# A nanobody against a cytochrome c biogenesis protein

The target is a cytochrome c biogenesis protein from Eubacteriales, possibly a single domain of it.

Target sequence: MTINVKNVKMELYVPEAYVEPIREALVRIGACRVGNYDHVVSYHSIKGTWRPLENSNPFNGAIGEICCGTEVKMEVRCPVELAESAVNTVKKIHPYEEPVINVIPLLEF

Starting nanobody: QVQLVESGGGLVQAGGSLRLACIASGRTDNIDLNAWFRQAPGKEREFVAAIFWKDDSTYYGESVKGRFTISRDNAKNTVYLQMNRLKPEDTAVYFCAAVELKGPNPVFLQTEIFWGQGTQVTVSS

Here is the predicted structure of the unmutated complex.
């Protein structure tokens, strides 16, 4: 059985100040659209943890210590044909070199 | 620590123009972007525009796209917001912001936002 993926869900983790620039950039390329609505984005504040390892340059916290902080999780729908462009768009704006960007295929019924 | 001072607000008739300026002083070496936000009484703060230092790329809120232009002059440490074809709905306190990177950590909370005091823009019908 072949499963045809038409859309993906993108999950992004961004500092608060980057939410709006990222939303506008994604809208510009045609993501964040559901039917006749654009700018369709869900987001909320999240807490997360991390522990810097050796060879890291921890800005917030010390090597070997578990740190806690907040970010905004953004969730958007994106046509599969735009997914790579959307990921590259986010990477261009995101302040981290290796941002976490989850691209999840969707089943549609 | 960076300090931001806005200027250029005031009263203008609908259809008119204003140019806001935001002058930065103090440390500016790690600023990744500047932005403008606005807040009308009883409403949530609304994103207006952003400009990224690395490539001068710009992003605008939908309500101002095509009418407002953000720019910066690095030599003067100043960010501008050119506001054209102003509408009564643009009436708000406008805040400039600077976002500082706190180092190359791939984990959470790597930025700090610095805010100006705000400048009032009032657009009469």
């Amino acid at each position: 059985m072949t499963i045809n993926v038409k859309n993906v869900k993108m999950e992004l983790y961004v500092p608060e100040a980057y939410v709006e620039p990222i939303r506008e950039a994604l809208v510009r390329i045609g993501a964040c659209r559901v039917g006749n609505y654009d700018h369709v984005v869900s987001y909320h504040s999240i807490k997360g943890t991390w522990r810097p390892l050796e060879n890291s340059n921890p800005f917030n916290g010390a090597i070997g210590e578990i740190c806690c902080g907040t970010e905004v999780k953004m969730e958007v729908r994106c046509p599969v044909e735009l997914a790579e462009s959307a990921v590259n768009t986010v990477k261009k704006i995101h302040p981290y070199e290796e941002p976490v960007i989850n691209v999840i295929p969707l089943l549609e019924f | 620590q960076v300090q931001l001072v806005e200027s250029g607000g005031g009263l203008v008739q609908a259809g008119g123009s204003l140019r806001l300026a935001c002058i930065a002083s103090g440390r500016t070496d790690n600023i990744d972007l500047n932005a403008w936000f606005r807040q009308a009484p009883g409403k949530e703060r609304e994103f207006v525009a952003a400009i990224f230092w690395k490539d001068d790329s710009t992003y605008y809120g939908e309500s101002v796209k095509g009418r407002f232009t953000i720019s910066r002059d690095n030599a003067k440490n100043t960010v501008y917001l050119q506001m054209n074809r102003l509408k009564p709905e643009d009436t708000a306190v406008y805040f400039c912001a600077a976002v500082e990177l706190k180092g190359p950590n791939p984990v959470f909370l790597q930025t700090e936002i610095f805010w100006g005091q705000g400048t009032q823009v009032t657009v009469s019908s």

Residues are numbered sequentially along each chain, not by an antibody scheme. All structures and binding changes described here are computed, and none is measured in the laboratory.

The starting design gathers around target Tyr18, which hydrogen-bonds to binder Asp32 and meets binder Leu33, Phe52, Val99 and Thr111. Tyr59 of CDR2 lies across the target's helical residues Pro21, Ala25, Arg28 and Ile93. CDR3 reaches target Phe59 and Trp50, and its backbone hydrogen-bonds to target Tyr96. Each mutant is compared with the parent sequence, the best design so far, and its substitutions are carried forward only if it is predicted to improve on that parent.

## N105S, F108P and T111V

In CDR3, Asn105 grazes target Trp50 and Tyr96, Phe108 rests on target Gly48, Trp50 and Glu71, and Thr111 meets target Pro15 and Tyr18. The mutant is predicted to be strongly deleterious and has no reliable binding mode. Lost aromatic packing or an altered loop shape could be responsible, but the substitutions cannot be separated.

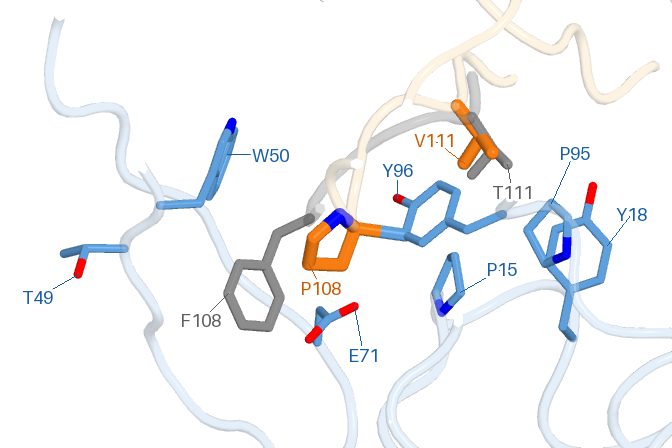
F108P and T111V near target Tyr18, Trp50 and Tyr96, with old side chains gray, new ones orange and target residues blue. Throughout, dashed lines are the polar contacts of just the one model drawn; the text counts only contacts that most of the models share.

## K54N, G103I and V107I

Lys54 of CDR2 hydrogen-bonds to the backbone of target Lys92. In CDR3, Gly103 skims target Phe59, while Val107 touches target Trp50 and bonds through its backbone to target Tyr96. By the model, this mutant is far less likely to bind, and its placement is uncertain. Asparagine may fall short of the lysine's partner, or the isoleucines may crowd the loop.

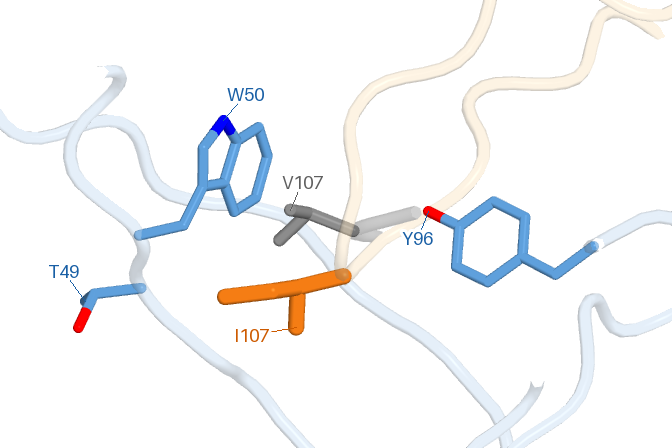
V107I beside target Thr49, Trp50 and Tyr96.

## F52M, K54W and I113A

Phe52 of CDR2 sits among target Tyr18, Pro21 and Ile93, Lys54 bonds to target Lys92, and Ile113 of CDR3 covers target Ala17. These substitutions are expected to reduce affinity sharply. No dependable complex emerges, perhaps because the lysine's bond and the cover over target Ala17 are given up together.

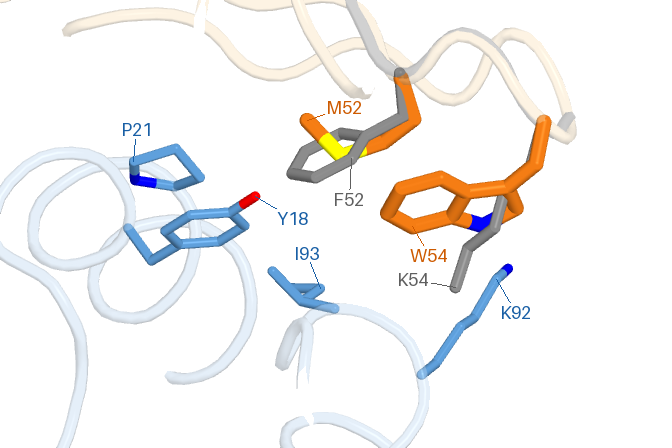
F52M and K54W superposed on the parent complex, near target Tyr18, Pro21, Lys92 and Ile93.

## F52I, V99A and P104R

Phe52 contacts target Tyr18, Pro21 and Ile93. In CDR3, Val99 lies against target Ala17 and Tyr18, and Pro104 brushes target Asn57. The combination is expected to enhance affinity and becomes the parent sequence.

Ile52 retains only target Ile93, Ala99 retains target Tyr18, and Arg104 remains at the edge of target Asn57. Binder Ala50 now meets target Pro21, and Lys54 gains a bond to the backbone of target His94, although Thr58 loses its bond to target Arg28 and Val107 leaves target Trp50. Smaller side chains may let the nanobody settle differently around target Tyr18, but no single substitution can take the credit.

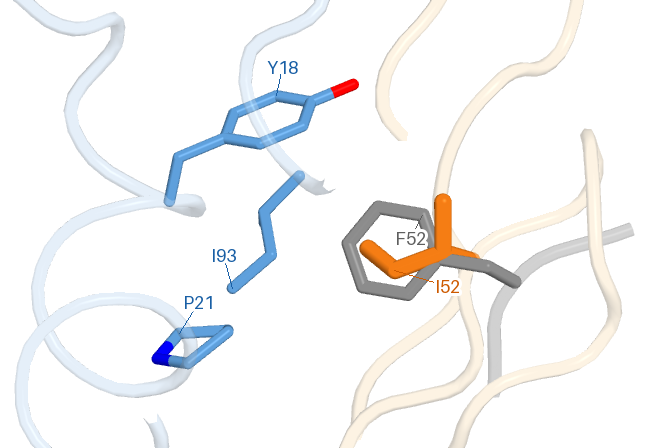
F52I among target Tyr18, Pro21 and Ile93.

## D32E, L33Y and L109A

In CDR1, Asp32 hydrogen-bonds to target Tyr18 and touches target Pro95, while Leu33 leans on the same tyrosine. The backbone of Leu109 bonds to target Tyr96. The predicted effect is severely deleterious, leaving the bound geometry unresolved. Two longer side chains may overfill the space beside target Tyr18.

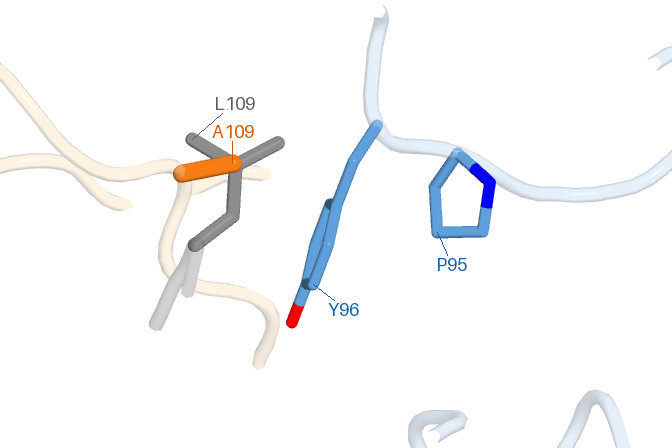
L109A overlaid on the parent complex, beside target Pro95 and Tyr96.

## A50L, N105S and L109P

Ala50 of CDR2 abuts target Pro21, Asn105 has no consistent partner, and Leu109 makes its backbone bond to target Tyr96. The model finds this mutant much less likely to bind and cannot place it reliably. Leucine may be too large against target Pro21, and proline removes the backbone NH at position 109.

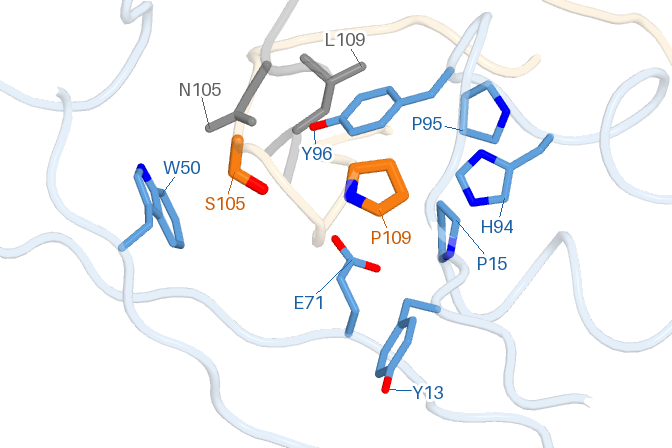
L109P and N105S near target Pro15, Trp50, Glu71 and Tyr96.

## D55G, L101I and G103L

These residues make only glancing contact: Asp55 with target Lys92, Leu101 with target Pro95, and Gly103 with target Phe59. The mutant is expected to reduce affinity.

Ile101 nevertheless packs against target Pro95, and Leu103 against target Phe59 and Tyr96. Gly55 has no stable partner, and the Lys54 bond to target Lys92 shifts to target Lys91. Removing an acid near these lysines may cost more than the added hydrophobic contact returns.

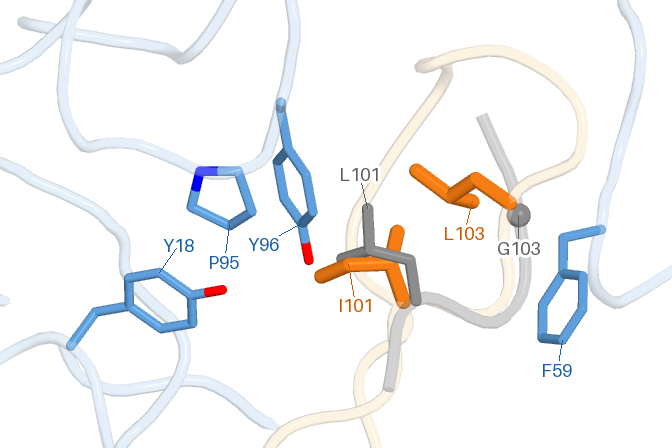
G103L and L101I near target Tyr18, Phe59, Pro95 and Tyr96.

## R104K, V107P and F108G

Arg104 skims target Asn57, Val107 skims target Tyr96 and Glu98, and Phe108 now lies only loosely by target Trp50 and Glu71. The change is predicted to be neutral, so the parent stands.

Lys104 forms a salt bridge with target Glu97, Pro107 meets target Trp50, and the Gly108 backbone bonds to target Tyr96. Framework Arg45 also pairs with target Glu16. The contacts do not explain the lack of gain, but the ring at position 108 appears dispensable here.

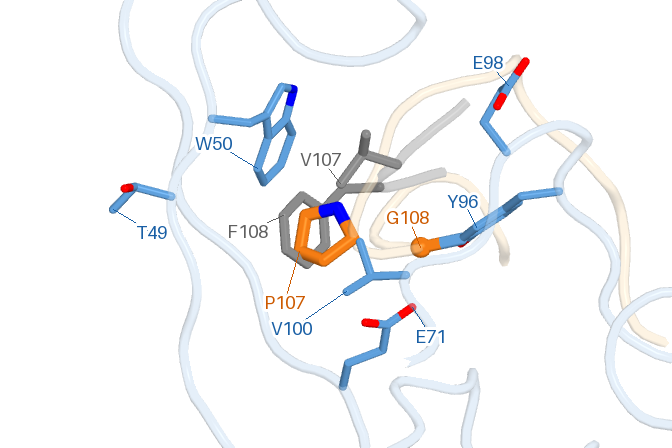
F108G and V107P beside target Trp50, Glu71, Tyr96 and Glu98.

## L33I, D55I and R104K

Leu33 rests on target Tyr18, while Asp55 and Arg104 lightly touch target Lys92 and Asn57, respectively. Together the substitutions are predicted to be deleterious.

Ile33 adds target Ala17, Ile55 lies on target Lys92 and Ile93, and Lys104 finds no lasting partner. Meanwhile Ile52 trades target Ile93 for Tyr18, Ala50 leaves target Pro21, and Lys54 loses its bond to target Lys92. As with D55G, removing the acid accompanies a rearranged CDR2, which suggests that aspartate suits this basic patch.

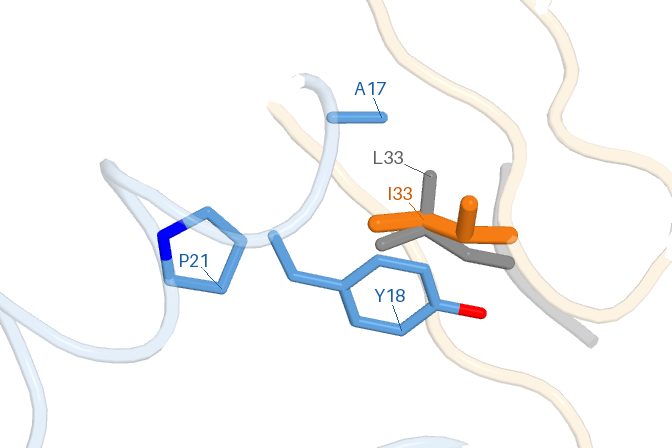
L33I beside target Ala17, Tyr18 and Pro21.

## Y59F, A99I and R104P

Tyr59 spans target Pro21, Ala25 and Ile93, Ala99 touches target Tyr18, and Arg104 borders target Asn57. A large reduction in affinity is expected, with no trustworthy complex. The mutant restores bulk at position 99 and proline at 104, partly undoing the earlier gain, so the missing tyrosine hydroxyl need not be the cause.

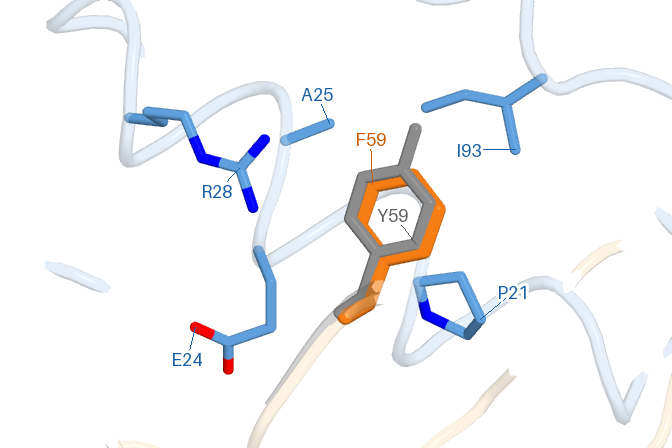
Y59F against target Pro21, Glu24, Ala25, Arg28 and Ile93.

## L33R, K54F and F108Y

Leu33 contacts target Tyr18, Lys54 bonds to the backbone of target Lys92 and His94, and Phe108 sits loosely near target Trp50. Binding becomes far less likely by the model, which settles on no clear arrangement. Arginine brings charge to a largely nonpolar site, and the phenylalanine side chain cannot donate the lysine's hydrogen bonds; either could matter.

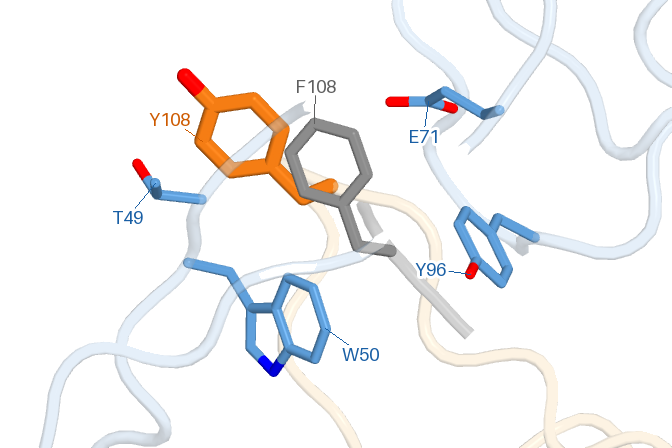
F108Y near target Thr49, Trp50, Glu71 and Tyr96.

## D32F, F108V and L109V

Asp32 engages target Tyr18 and Pro95, Phe108 grazes target Trp50, and Leu109 holds target Tyr96 through its backbone. This set is predicted to be highly deleterious and yields no credible docking. Phenylalanine may crowd target Tyr18, while adjacent β-branched valines could restrict the bend of CDR3.

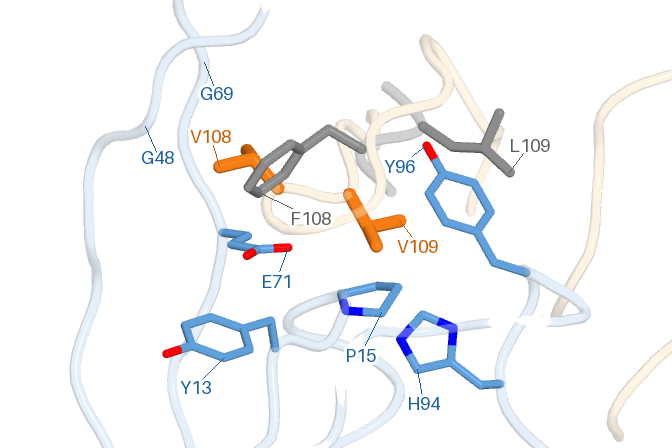
L109V and F108V near target Pro15, Gly69, Glu71 and Tyr96.

## P106H, F108G and Q110G

Pro106, Phe108 and Gln110 lie at the margins of target Tyr96, Trp50 and Asn60, respectively. Affinity is expected to stay about the same, and the parent is kept.

His106 makes no persistent contact and Gly110 brushes target Tyr96. Gly108 again bonds to that tyrosine through its backbone, suggesting that main-chain contact can stand in for a loosely held ring.

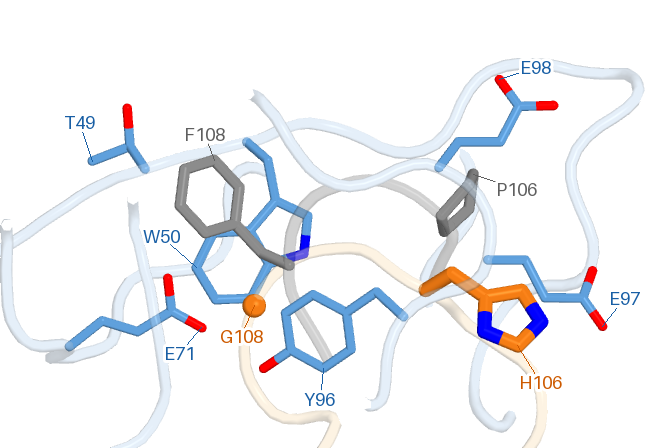
F108G and P106H beside target Trp50, Glu71, Tyr96 and Glu97.

## V107G, F108P and L109G

Val107 skirts target Tyr96 and Glu98, Phe108 skirts target Trp50 and Glu71, and Leu109 supplies a backbone bond to target Tyr96. By the model, the mutant is more likely to bind, and it becomes the parent sequence.

Pro108 nestles against target Gly48, Trp50, Gly69 and Glu71, while the glycines make only light contact and the bond from position 109 is absent. Flexible neighbors may allow the proline to fit this surface. F108P also appears in the first, poorly rated mutant, so its value probably depends on context.

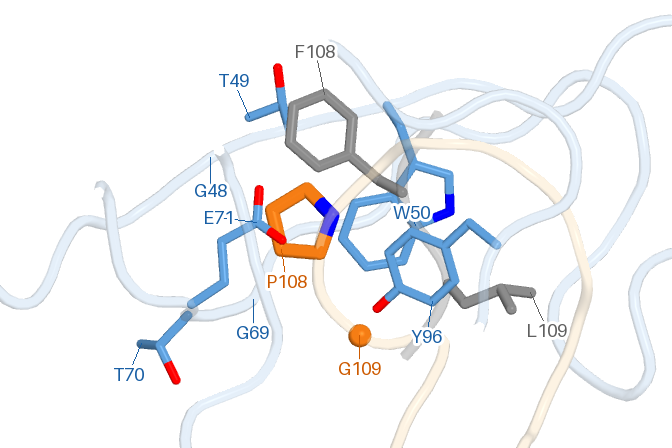
F108P and L109G near target Gly48, Trp50, Gly69 and Glu71, with the earlier binder superposed on the mutant complex.

## Y59R, R104W and G107Y

Tyr59 covers target Pro21, Ala25 and Ile93. Arg104 now lies on target Asn57 and forms a salt bridge with target Glu97, and Gly107 passes close to target Trp50. The substitutions are expected to reduce affinity greatly, and no well-defined complex remains. Plausibly, the mutant sacrifices aromatic packing, a charge pair and loop flexibility at once.

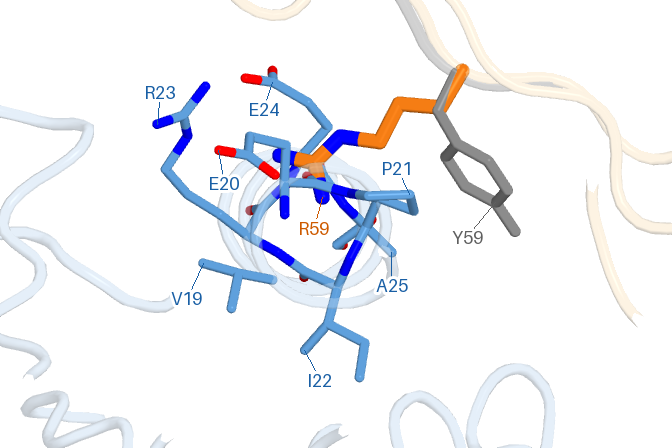
Y59R laid onto the parent complex, beside target Glu20, Pro21, Glu24 and Ala25.

## L33M, G107P and P108G

Leu33 contacts target Ala17 and Tyr18, Gly107 brushes target Trp50, and Pro108 sits against that tryptophan and target Glu71. The prediction is neutral, leaving the parent unchanged.

Met33 preserves the leucine's contacts. Pro107 only skims target Trp50, but backbone bonds form from Gly108 to target Glu71 and from Gln110 to target Tyr96. These may offset the lost proline packing.

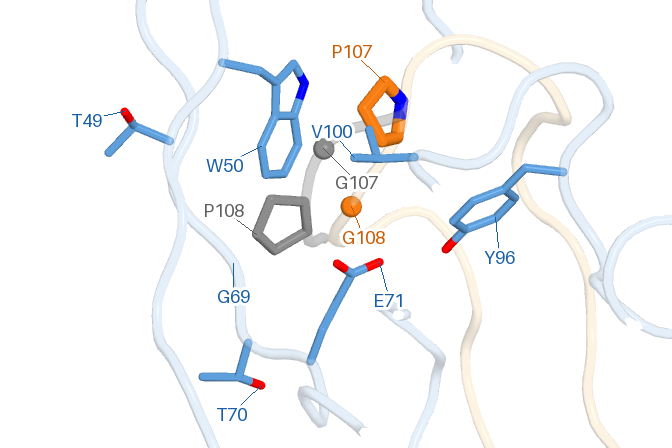
P108G and G107P near target Trp50, Glu71 and Tyr96.

## L33H, R104Y and I113V

Leu33 and Ile113 both touch target Ala17, the leucine also meets target Tyr18, and Arg104 pairs with target Glu97. This mutant is predicted to be strongly deleterious, with an indeterminate binding mode. A polar ring may fit poorly at position 33, and tyrosine cannot maintain the salt bridge.

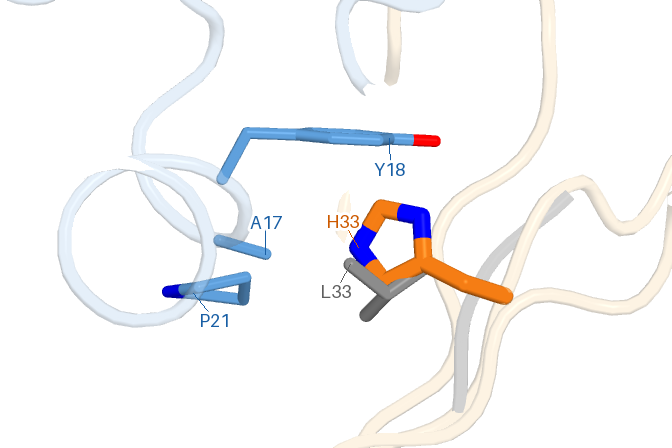
L33H superposed on the parent complex, near target Ala17, Tyr18 and Pro21.

## D32P, L33M and G103N

Asp32 hydrogen-bonds to target Tyr18, Leu33 rests on target Ala17 and Tyr18, and Gly103 grazes target Asn57, Pro58 and Phe59. The combination is expected to enhance affinity and is adopted as the parent sequence.

Asn103 hydrogen-bonds to target Ser56 and lies against target Pro58. Met33 keeps the leucine's partners, while Pro32 gives up the bond to target Tyr18. Binder Asn30 and Phe37 reach target Phe59 and Ala17, respectively, and Thr58 regains target Arg28, although Lys54 and Thr111 lose bonds to target His94 and Tyr96. Since L33M appears earlier in a neutral mutant, a polar anchor at 103 or a stiffer CDR1 seems the likelier source of the gain.

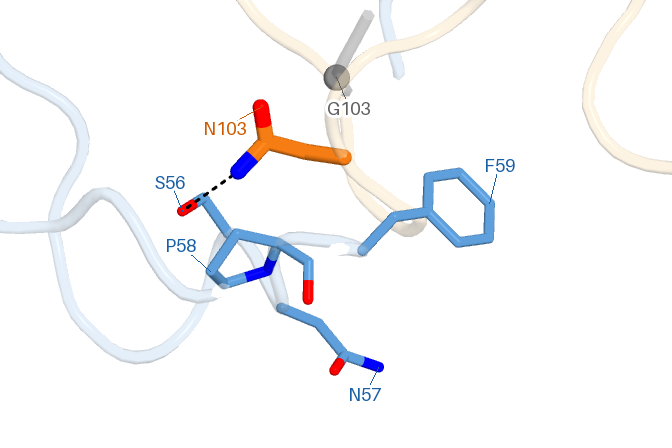
G103N beside target Ser56, Asn57, Pro58 and Phe59.

## Y59D, L101A and I113Y

Tyr59 extends over target Pro21, Glu24, Ala25, Arg28 and Ile93. Leu101 lightly touches target Phe59 and Pro95, and Ile113 meets target Glu16 and Ala17. The mutant is far less likely to bind, by the model, and lacks a convincing placement. Aspartate would strip away broad packing and put negative charge near target Glu24, though the other substitutions may contribute.

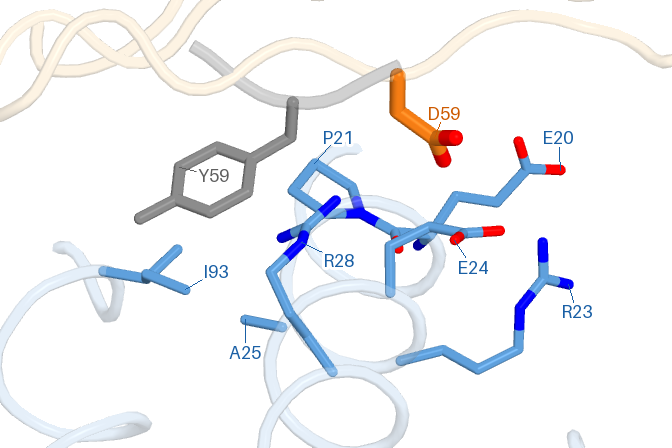
Y59D near target Pro21, Glu24, Arg28 and Ile93.

## What the target favors

The best design overall combines F52I, V99A and P104R with V107G, F108P and L109G, and with D32P, L33M and G103N. Its modelled interface is confident, and it is predicted to bind far better than the starting nanobody.

Final sequence: QVQLVESGGGLVQAGGSLRLACIASGRTDNIPMNAWFRQAPGKEREFVAAIIWKDDSTYYGESVKGRFTISRDNAKNTVYLQMNRLKPEDTAVYFCAAAELKNRNPGPGQTEIFWGQGTQVTVSS

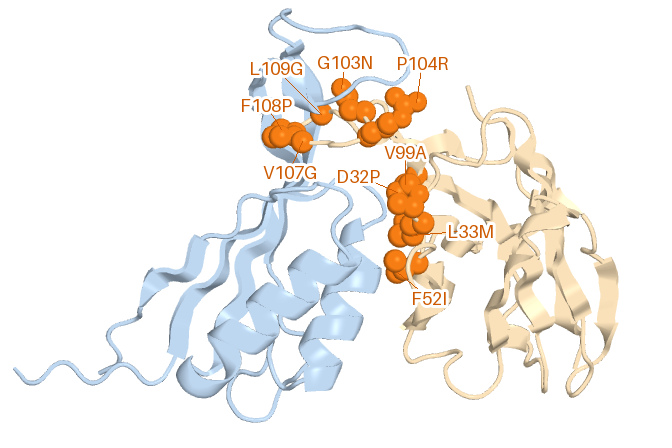
The final complex, with the target pale blue, the binder pale orange and side chains that differ from the start as orange spheres.

Around target Ala17, Tyr18, Pro21 and Ile93, the predictions favor modest nonpolar side chains: methionine or leucine at binder position 33, alanine at 50 and 99, and isoleucine at 52 and 113. Tyr59 supplies a broad aromatic face for the helices. At the rim, binder Asp55 pairs with target Lys92, while framework Arg45 and Trp115 engage target Glu16.

CDR3 is favored when it lies close enough to bond through its backbone. Binder residues 102 to 105 follow the target segment from Asn55 to Phe59, aided by the polar side chain of Asn103. Pro106 meets target Tyr96 and Glu97, and Pro108, flanked by glycines, rests on target Trp50 and Tyr96. The Gly109 backbone bonds to that tyrosine in the final complex.

The predictions argue against rings or charge at position 33, larger residues at 32, 50 or 99, aromatics at 104, and replacement of Lys54, Asp55 or Tyr59. They also show that extra hydrophobic contact does not assure a gain. Because every mutant carries several substitutions, these preferences are inferences from combinations.